# Exploring a minibinder for a HAD family hydrolase

The target is a HAD family hydrolase from an uncultured Tessaracoccus species.

Target sequence: MDSLQAIIWDFDGTLVNSEPYWHGEEKRLVAEHDGSWTDEDAVRMVGQHVRVTAQHLAEAMGRPDDGDAVMTELISRVGRRISDRLPYMPGALELVEEASARGIRQCIVTASNQDILDAAMAQLPPAFEFIITADDVTHTKPHPEAYELALQCLDLPASQCVILEDSISGSAAGLAAGGLVVGVPMHQPLDPHPRMAIFDDGLATTNLDRLVDTWRQLKDAE

Starting binder: MPLSKKELARKLAIAITRKLGGDFGELRREPGEPVKFLSPSIFRKALADFEVDPDIDVEELADRIVKKLKEKGPEALIDVTIEELREMLK

Co-folded model of the target and the binder:
């Protein structure tokens, strides 16, 4: 009751730094078809569903009717990059290992599809009990469904868990599930909330004691 | 409303995860082993070829699966799920 029981991890932008892989494969795919995909185009796609990105890529490639085929190809290419090397966010893997050593349960909740997580799976430490992907839910973040499912699987009250999130939509999903959130913003500042603390310096300078102390402050302020 | 395969897969994943708890944690924590059997999508794949009765007792199915996994190990998850579902639908 007075100790942190679980950490619920967002994947992209929190556990792993996958955006450079997406951006790189977007540029490469469009260039192979003599199209133009600028850094500004890629930045505009950050946080969008891969189907939206794939449609814009298809248009840039001169193949506006091929959105689904482009989406499949993009996912395949990014998956191959991930299979080669899972790009952990600085400090993230160390925190996972520290939490595991202290008996804190861990799982992943991601807006990425199962194909991406399948590509990552062999490089994930055994600390993660389960993964909730976009394919496991009907409603995407900021809807709370995925975090609610994670809490159901853990069989823990939200007050005994902490959610790690980098995004506006993801932190909103965690808060809507009744969760206690530690935000590690990557691209945009997060909106203040009584059940959220923000680590502006990300996870690189964080240790488990800091996370646990922050969780306790959030829990006690309820 | 009838239980869809997606909803059944979700309920089964919740039930099995709760029943396993920490009992199989060491097995799932071995280096290099995937965490795949605790995802609802894995159960949806196992259910793909079944006609699912909306009245199926998810808790009983989960109990039967967990019992067999304790005997056979976590790698048997899909095969055990198929086997026990066939028995319950007879």
């Amino acid at each position: 009751m007075d100790s942190l029981q679980a950490i619920i991890w967002d994947f992209d932008g929190t556990l792993v730094n996958s955006e450079p892989y997406w951006h790189g494969e977007e540029k490469r795919l469009v260039a192979e078809h003599d199209g133009s995909w600028t850094d500004e185009d890629a930045v505009r796609m950050v946080g969008q569903h891969v189907r939206v990105t794939a449609q814009h890529l298809a248009e840039a490639m001169g193949r506006p009717d091929d959105g689904d085929a482009v989406m499949t190809e993009l996912i395949s290419r990014v998956g191959r990059r991930i299979s080669d090397r899972l790009p952990y966010m600085p400090g993230a893997l160390e925190l996972v290992e520290e939490a595991s050593a202290r008996g804190i349960r861990q799982c992943i909740v991601t807006a990425s599809n199962q194909d991406i997580l399948d590509a990552a799976m062999a490089q994930l430490p055994p600390a993660f009990e389960f993964i909730i992907t976009a394919d496991d839910v009907t409603h995407t973040k900021p809807h709370p469904e995925a975090y609610e499912l994670a809490l159901q699987c853990l069989d823990l009250p939200a007050s005994q868990c902490v959610i790690l999130e980098d995004s506006i939509s993801g932190s909103a999903a965690g808060l809507a599930a009744g969760g206690l959130v530690v935000g590690v913003p990557m691209h945009q500042p997060l909106d203040p909330h009584p059940r959220m603390a923000i680590f502006d310096d990300g996870l690189a300078t964080t240790n488990l004691d800091r996370l646990v102390d922050t969780w306790r402050q959030l829990k006690d302020a309820e | 409303m009838p239980l869809s395969k997606k909803e059944l897969a979700r309920k089964l994943a919740i039930a099995i995860t709760r029943k396993l708890g920490g009992d199989f944690g060491e097995l799932r924590r071995e280096p290099g082993e995937p965490v795949k059997f605790l995802s609802p999508s894995i159960f949806r794949k196992a259910l793909a070829d079944f006609e699912v009765d909306p009245d199926i007792d998810v808790e009983e199915l989960a109990d039967r699966i967990v019992k067999k996994l304790k005997e056979k190990g976590p790698e048997a998850l899909i095969d055990v799920t198929i086997e026990e579902l066939r028995e319950m639908l007879k």

All structures and outcomes here are computed predictions, untested by experiment.

## p.Arg10Tyr and p.Pro40Arg

This mutant scores below the starting binder, our initial reference, and has no reliable docking position. In the reference, Arg10 on the first helix forms a salt bridge with the target's Glu145, while Pro40 rests against target Asp136. Tyrosine cannot supply that positive charge, though replacing the rigid proline may also matter.

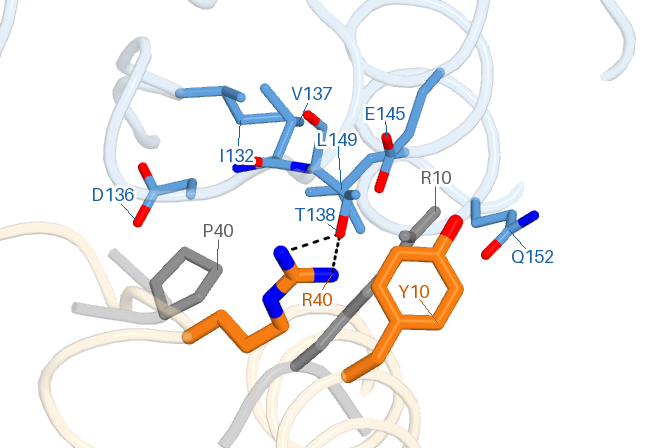
The p.Arg10Tyr and p.Pro40Arg sites near target Glu145, Leu149 and Asp136, with old side chains gray, new ones orange and target residues blue. Only one of the repeated predictions is pictured each time, with dashes for its possible hydrogen bonds; the discussion ignores those that don't recur across predictions.

## p.Lys6Glu and p.Glu30Leu

The pair is predicted to destabilize the complex, leaving its arrangement uncertain. Binder Lys6 originally hydrogen-bonds to the backbone of target Val137, whereas Glu30 has no consistent partner. Glutamate may be unwelcome so near the target's Asp135 and Asp136.

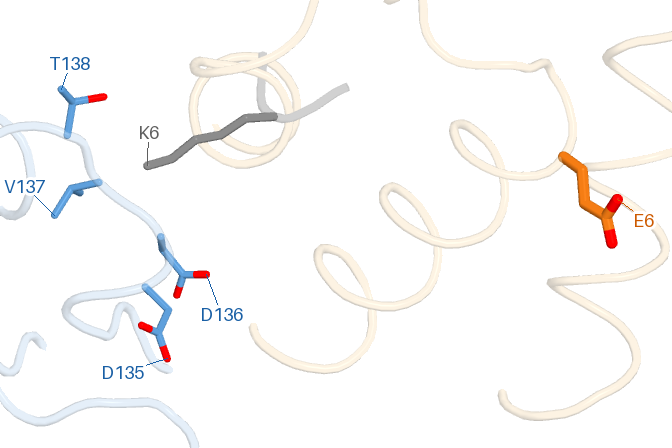
Substitution p.Lys6Glu overlaid on the reference pose, beside target Asp135, Asp136 and Val137.

## p.Thr17Phe and p.Arg18Leu

Together these are expected to make a weaker binder, with no dependable pose. In the reference's first helix, Thr17 touches target Phe130 and Cys153, and Arg18 pairs with target Asp155 while hydrogen-bonding to the backbone of Gln152. Leucine can make neither polar interaction, a plausible cost.

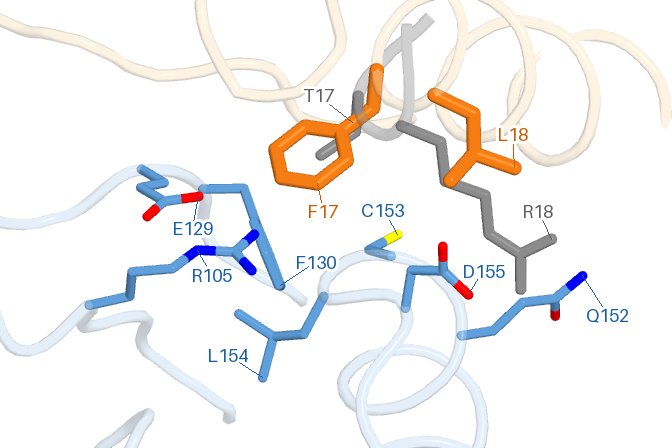
Substitutions p.Thr17Phe and p.Arg18Leu near target Phe130, Gln152, Cys153 and Asp155.

## p.Thr17Met, p.Phe24Tyr and p.Phe37Leu

This mutant scores far above the reference and replaces it. In a binder loop, Leu37 nestles against target Met121, Phe128 and Ile131, where phenylalanine had no stable contact. Met17 keeps threonine's partners, Tyr24 only grazes target Glu129, and binder Arg28 now meets target Pro126. Better hydrophobic packing is a likely explanation, although the three contributions cannot be separated.

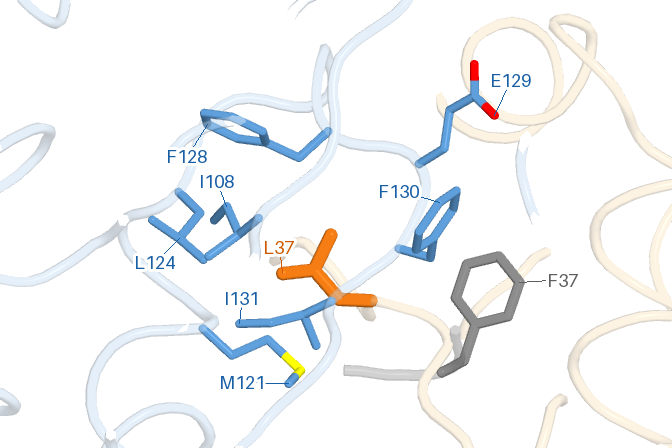
Substitution p.Phe37Leu among target Met121, Phe128 and Ile131, with the old binder overlaid on the new pose.

## p.Val35Ile, p.Leu37Met and p.Lys45Pro

The combination is predicted to be very harmful. Binder Met37 actually reaches more of the target, adding Leu124 and Phe130, but Ile35 loses valine's contact with target Pro126. Pro45 gives up a faint touch on target Asp118 and may distort the binder's third helix, since proline lacks the backbone NH that helices rely on.

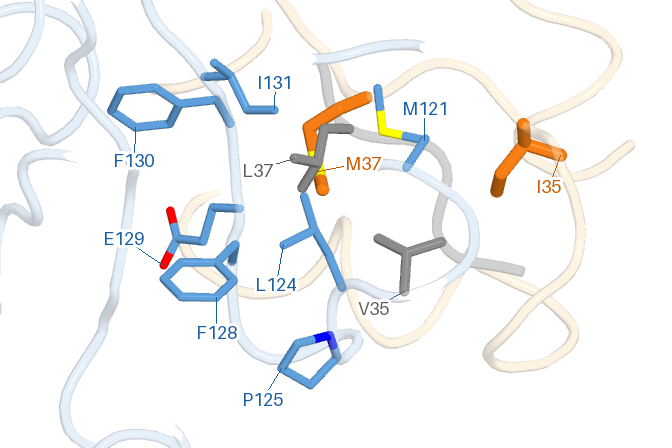
Substitutions p.Leu37Met and p.Val35Ile near target Met121, Leu124, Phe128 and Ile131.

## p.Arg18Leu, p.Arg28Lys and p.Ser41Glu

A much weaker binder is expected from these three, and its placement is unresolved. Arg18's polar groups are removed again, Lys28 shortens a side chain that lay against target Pro126, and Glu41 replaces a serine hydrogen-bonded to target Asp136, inviting repulsion. Both mutants carrying Leu18 fare poorly, though neither tests it alone.

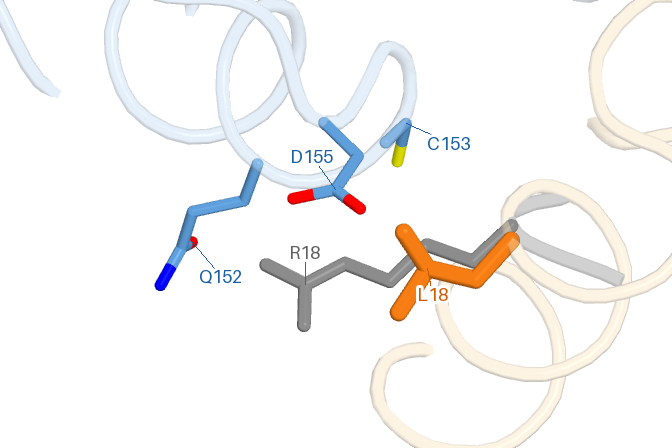
Substitution p.Arg18Leu overlaid on the reference pose, beside target Gln152, Cys153 and Asp155.

## p.Ala13Phe and p.Lys36Val

These substitutions are predicted to stabilize the complex, and the mutant becomes the reference. Phe13 extends from the first helix to target Phe130 and Cys153, probably covering nonpolar surface that alanine cannot reach. Val36 drops lysine's marginal contact with target Met121. Meanwhile, target Asp136 trades a hydrogen bond with binder Ser41 for a salt bridge with binder Arg44.

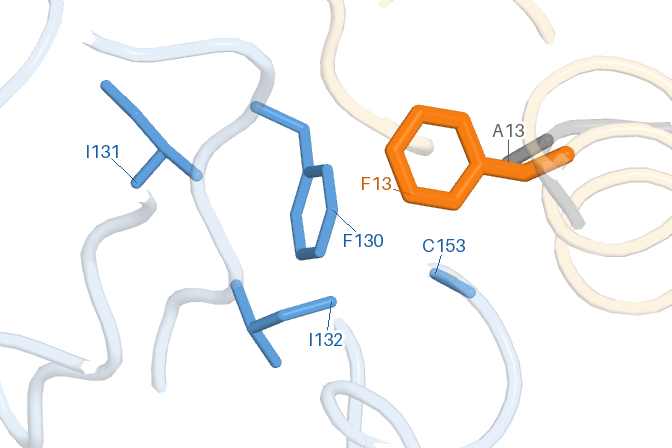
Substitution p.Ala13Phe beside target Phe130, Ile132 and Cys153.

## p.Leu37Glu, p.Leu38Phe and p.Arg44Ser

The resulting mutant scores far below the reference. Glu37 hydrogen-bonds to target Gln114, but abandons Phe128, Phe130 and Ile131 and brings its negative charge close to Asp118. Ser44 forfeits the salt bridge to target Asp136. These costs seem to outweigh Phe38's new contact with target Phe130.

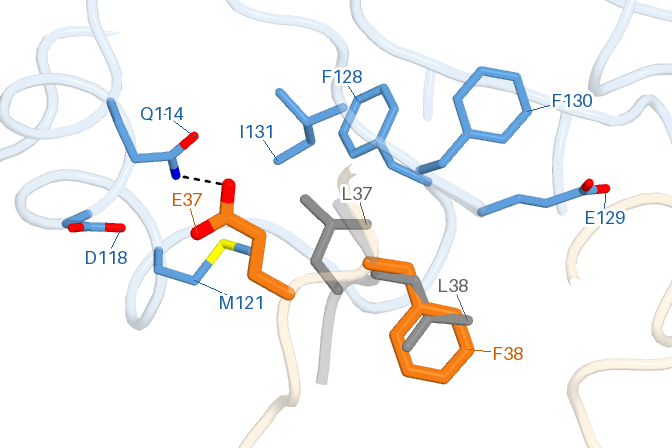
Substitutions p.Leu37Glu and p.Leu38Phe near target Gln114, Asp118, Met121 and Phe130.

## p.Gly22Trp and p.Leu38Trp

The two tryptophans are predicted to be harmless but bring no clear gain, so the reference stays. Trp22 loses glycine's glancing contacts with target Arg105 and Glu129. Trp38 keeps the backbone hydrogen bond to target Ile131 without adding packing. Binder Arg44's salt bridge disappears, suggesting that it is not essential.

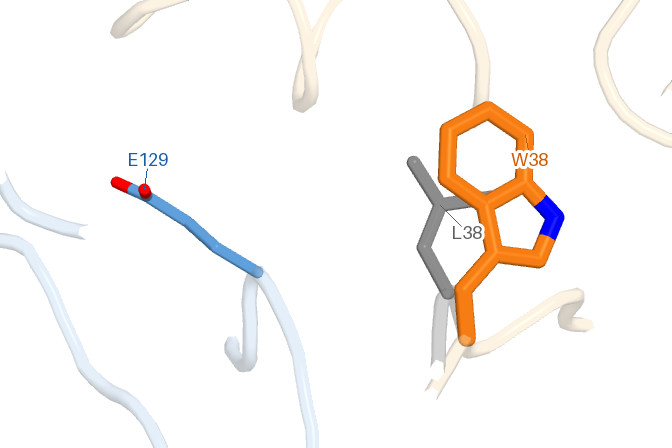
Substitution p.Leu38Trp near target Glu129.

## p.Ile14Leu and p.Leu37His

This pair is predicted to destabilize the complex severely, and no trustworthy pose emerges. In the reference, Ile14 lies against target Leu149 and Gln152, and Leu37 occupies the patch around target Met121 and Phe128. Polar histidine probably suits that greasy patch poorly, though the altered branching at position 14 could contribute.

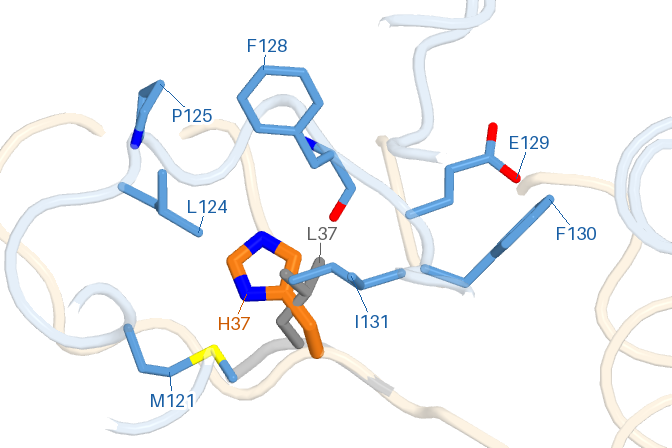
Substitution p.Leu37His near target Met121, Phe128, Phe130 and Ile131.

## p.Gly25Leu and p.Leu38Met

Here the mutant is expected to be a stronger binder, and it takes over as the reference. Leu25, on the second helix, lies along target Ala127, Phe128 and Glu129, where glycine had no side chain to offer. Flexible Met38 adds packing with target Phe130 while preserving the backbone bond to Ile131, and binder Ile14 gains target Cys153. Both substitutions plausibly help by extending the buried surface.

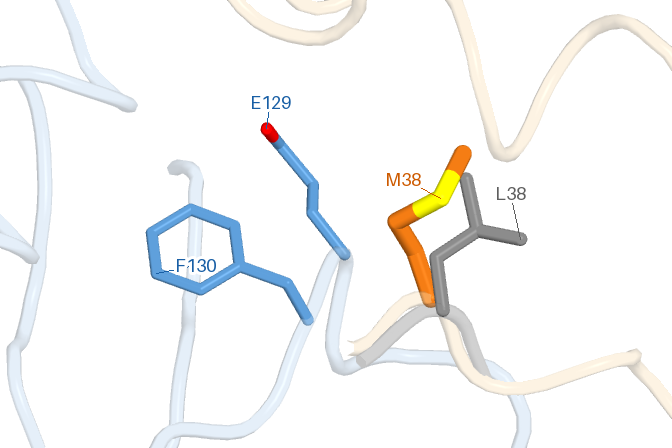
Substitution p.Leu38Met beside target Glu129 and Phe130.

## p.Leu27Ile, p.Val35Pro and p.Lys67Glu

The trio scores below the reference. In the binder's loop, Pro35 contacts target Met121 in place of valine's partner, Pro126. Positions 27 and 67 have no lasting target contact before or after. Binder Ile14 also loses target Cys153 and Leu25 loses target Phe128, hinting at a subtly shifted fit.

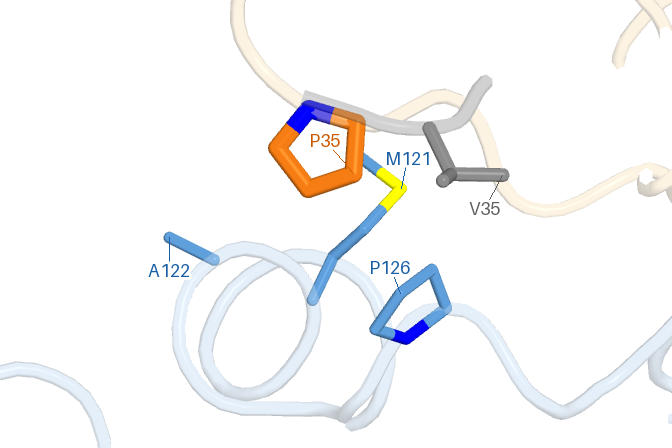
Substitution p.Val35Pro near target Met121, Ala122 and Pro126.

## p.Leu27Ile, p.Val35Pro and p.Val52Ile

This related combination is predicted to be harmful. Pro35 again switches to target Met121, while Ile27 and Ile52 stay off the interface. Binder Leu37 parts from target Phe130, and Ser41 from target Gln114. The repeated decline casts suspicion on the shared Ile27 and Pro35 without distinguishing them.

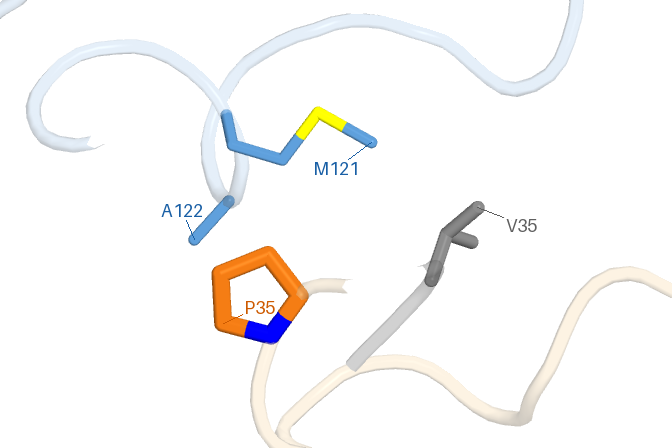
Substitution p.Val35Pro near target Met121 and Ala122, with the old binder overlaid on the new pose.

## p.Lys6Trp, p.Ile14Tyr and p.Ser39His

With these bulkier residues, the mutant scores far lower and cannot be placed with confidence. In the reference, Lys6 hydrogen-bonds to the backbone of target Asp135, Ile14 fits against target Leu149, Gln152 and Cys153, and Ser39 touches target Ile131. Three rings may crowd these sites.

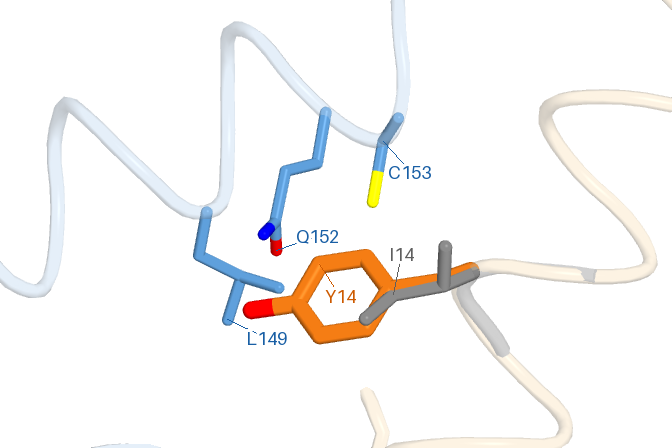
Substitution p.Ile14Tyr overlaid on the reference pose, against target Leu149, Gln152 and Cys153.

## p.Ile14Val, p.Leu25Phe and p.Arg28Gln

These are expected to give a much weaker binder. The shorter Val14 retains only target Gln152, and Phe25, despite its size, retains only target Glu129. Gln28 loses a light touch on target Pro126, and binder Met38 separates from target Phe130. Thinner packing across the interface is the likely cause.

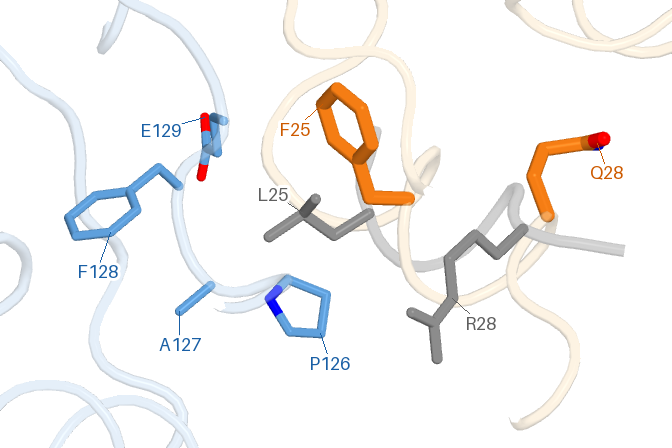
Substitutions p.Leu25Phe and p.Arg28Gln near target Pro126, Ala127, Phe128 and Glu129.

## p.Ile14Glu, p.Met17Tyr and p.Met38Pro

Strong destabilization is predicted for this mutant. Glu14 loses target Leu149 and puts a charge at a site that isoleucine filled with hydrocarbon. Tyr17 and Pro38 keep their predecessors' partners, so contacts say little about their roles. Binder Arg18 loses its bond to the backbone of target Gln152 and Leu25 loses target Phe128, which a new bond from binder Arg44 to the backbone of target Asp135 apparently cannot offset.

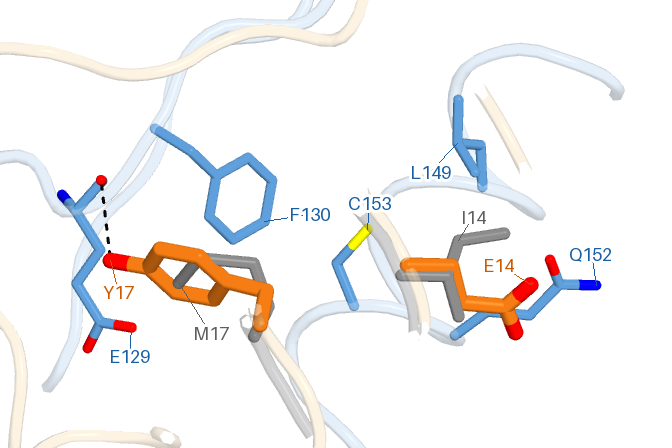
Substitutions p.Met17Tyr and p.Ile14Glu near target Phe130, Leu149, Gln152 and Cys153.

## What this target wants from a binder

The best design carries p.Ala13Phe, p.Thr17Met, p.Phe24Tyr, p.Gly25Leu, p.Lys36Val, p.Phe37Leu and p.Leu38Met. It scores far above the starting binder, with a confidently predicted interface.

Final binder: MPLSKKELARKLFIAIMRKLGGDYLELRREPGEPVVLMSPSIFRKALADFEVDPDIDVEELADRIVKKLKEKGPEALIDVTIEELREMLK

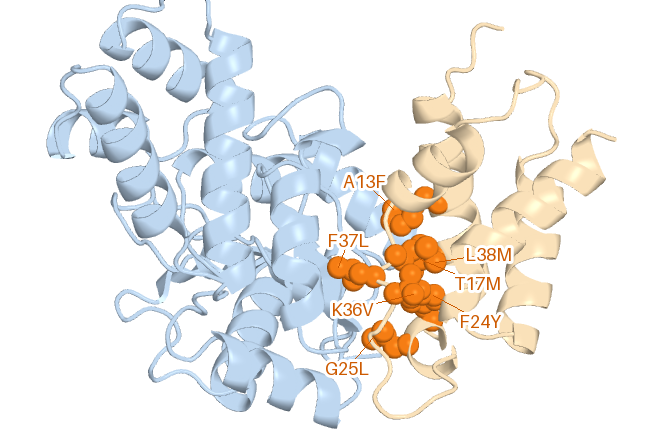
The final complex, with the target pale blue, the binder pale orange and side chains that differ from the start as orange spheres.

The predictions favor well-fitted hydrophobic side chains at the center. On the binder's first helix, Phe13, Ile14 and Met17 together cover target Phe130, Ile132, Leu149 and Cys153. Binder Leu25 and Val35 line the target loop from Pro126 to Glu129. Binder Leu37 fills the patch formed by target Met121, Phe128, Phe130 and Ile131, while Met38 adds both packing and a backbone hydrogen bond.

Around this center, the predictions favor positive or hydrogen-bonding side chains facing the target's acidic rim. Binder Lys6 meets the backbone of target Asp135, Arg10 pairs with Glu145, Arg18 reaches Gln152 and Asp155, and Arg44 pairs with Asp136, although that last bridge seems dispensable.

The predictions argue against polar or charged residues at binder positions 14 and 37, acids at 6 and 41, removing Arg10 or Arg18, and proline in the third helix at 45. Every mutant replacing Ile14 or Val35 also scores lower, and extra bulk is no guarantee of better packing. Because the substitutions always come in groups, these preferences are inferences about individual positions.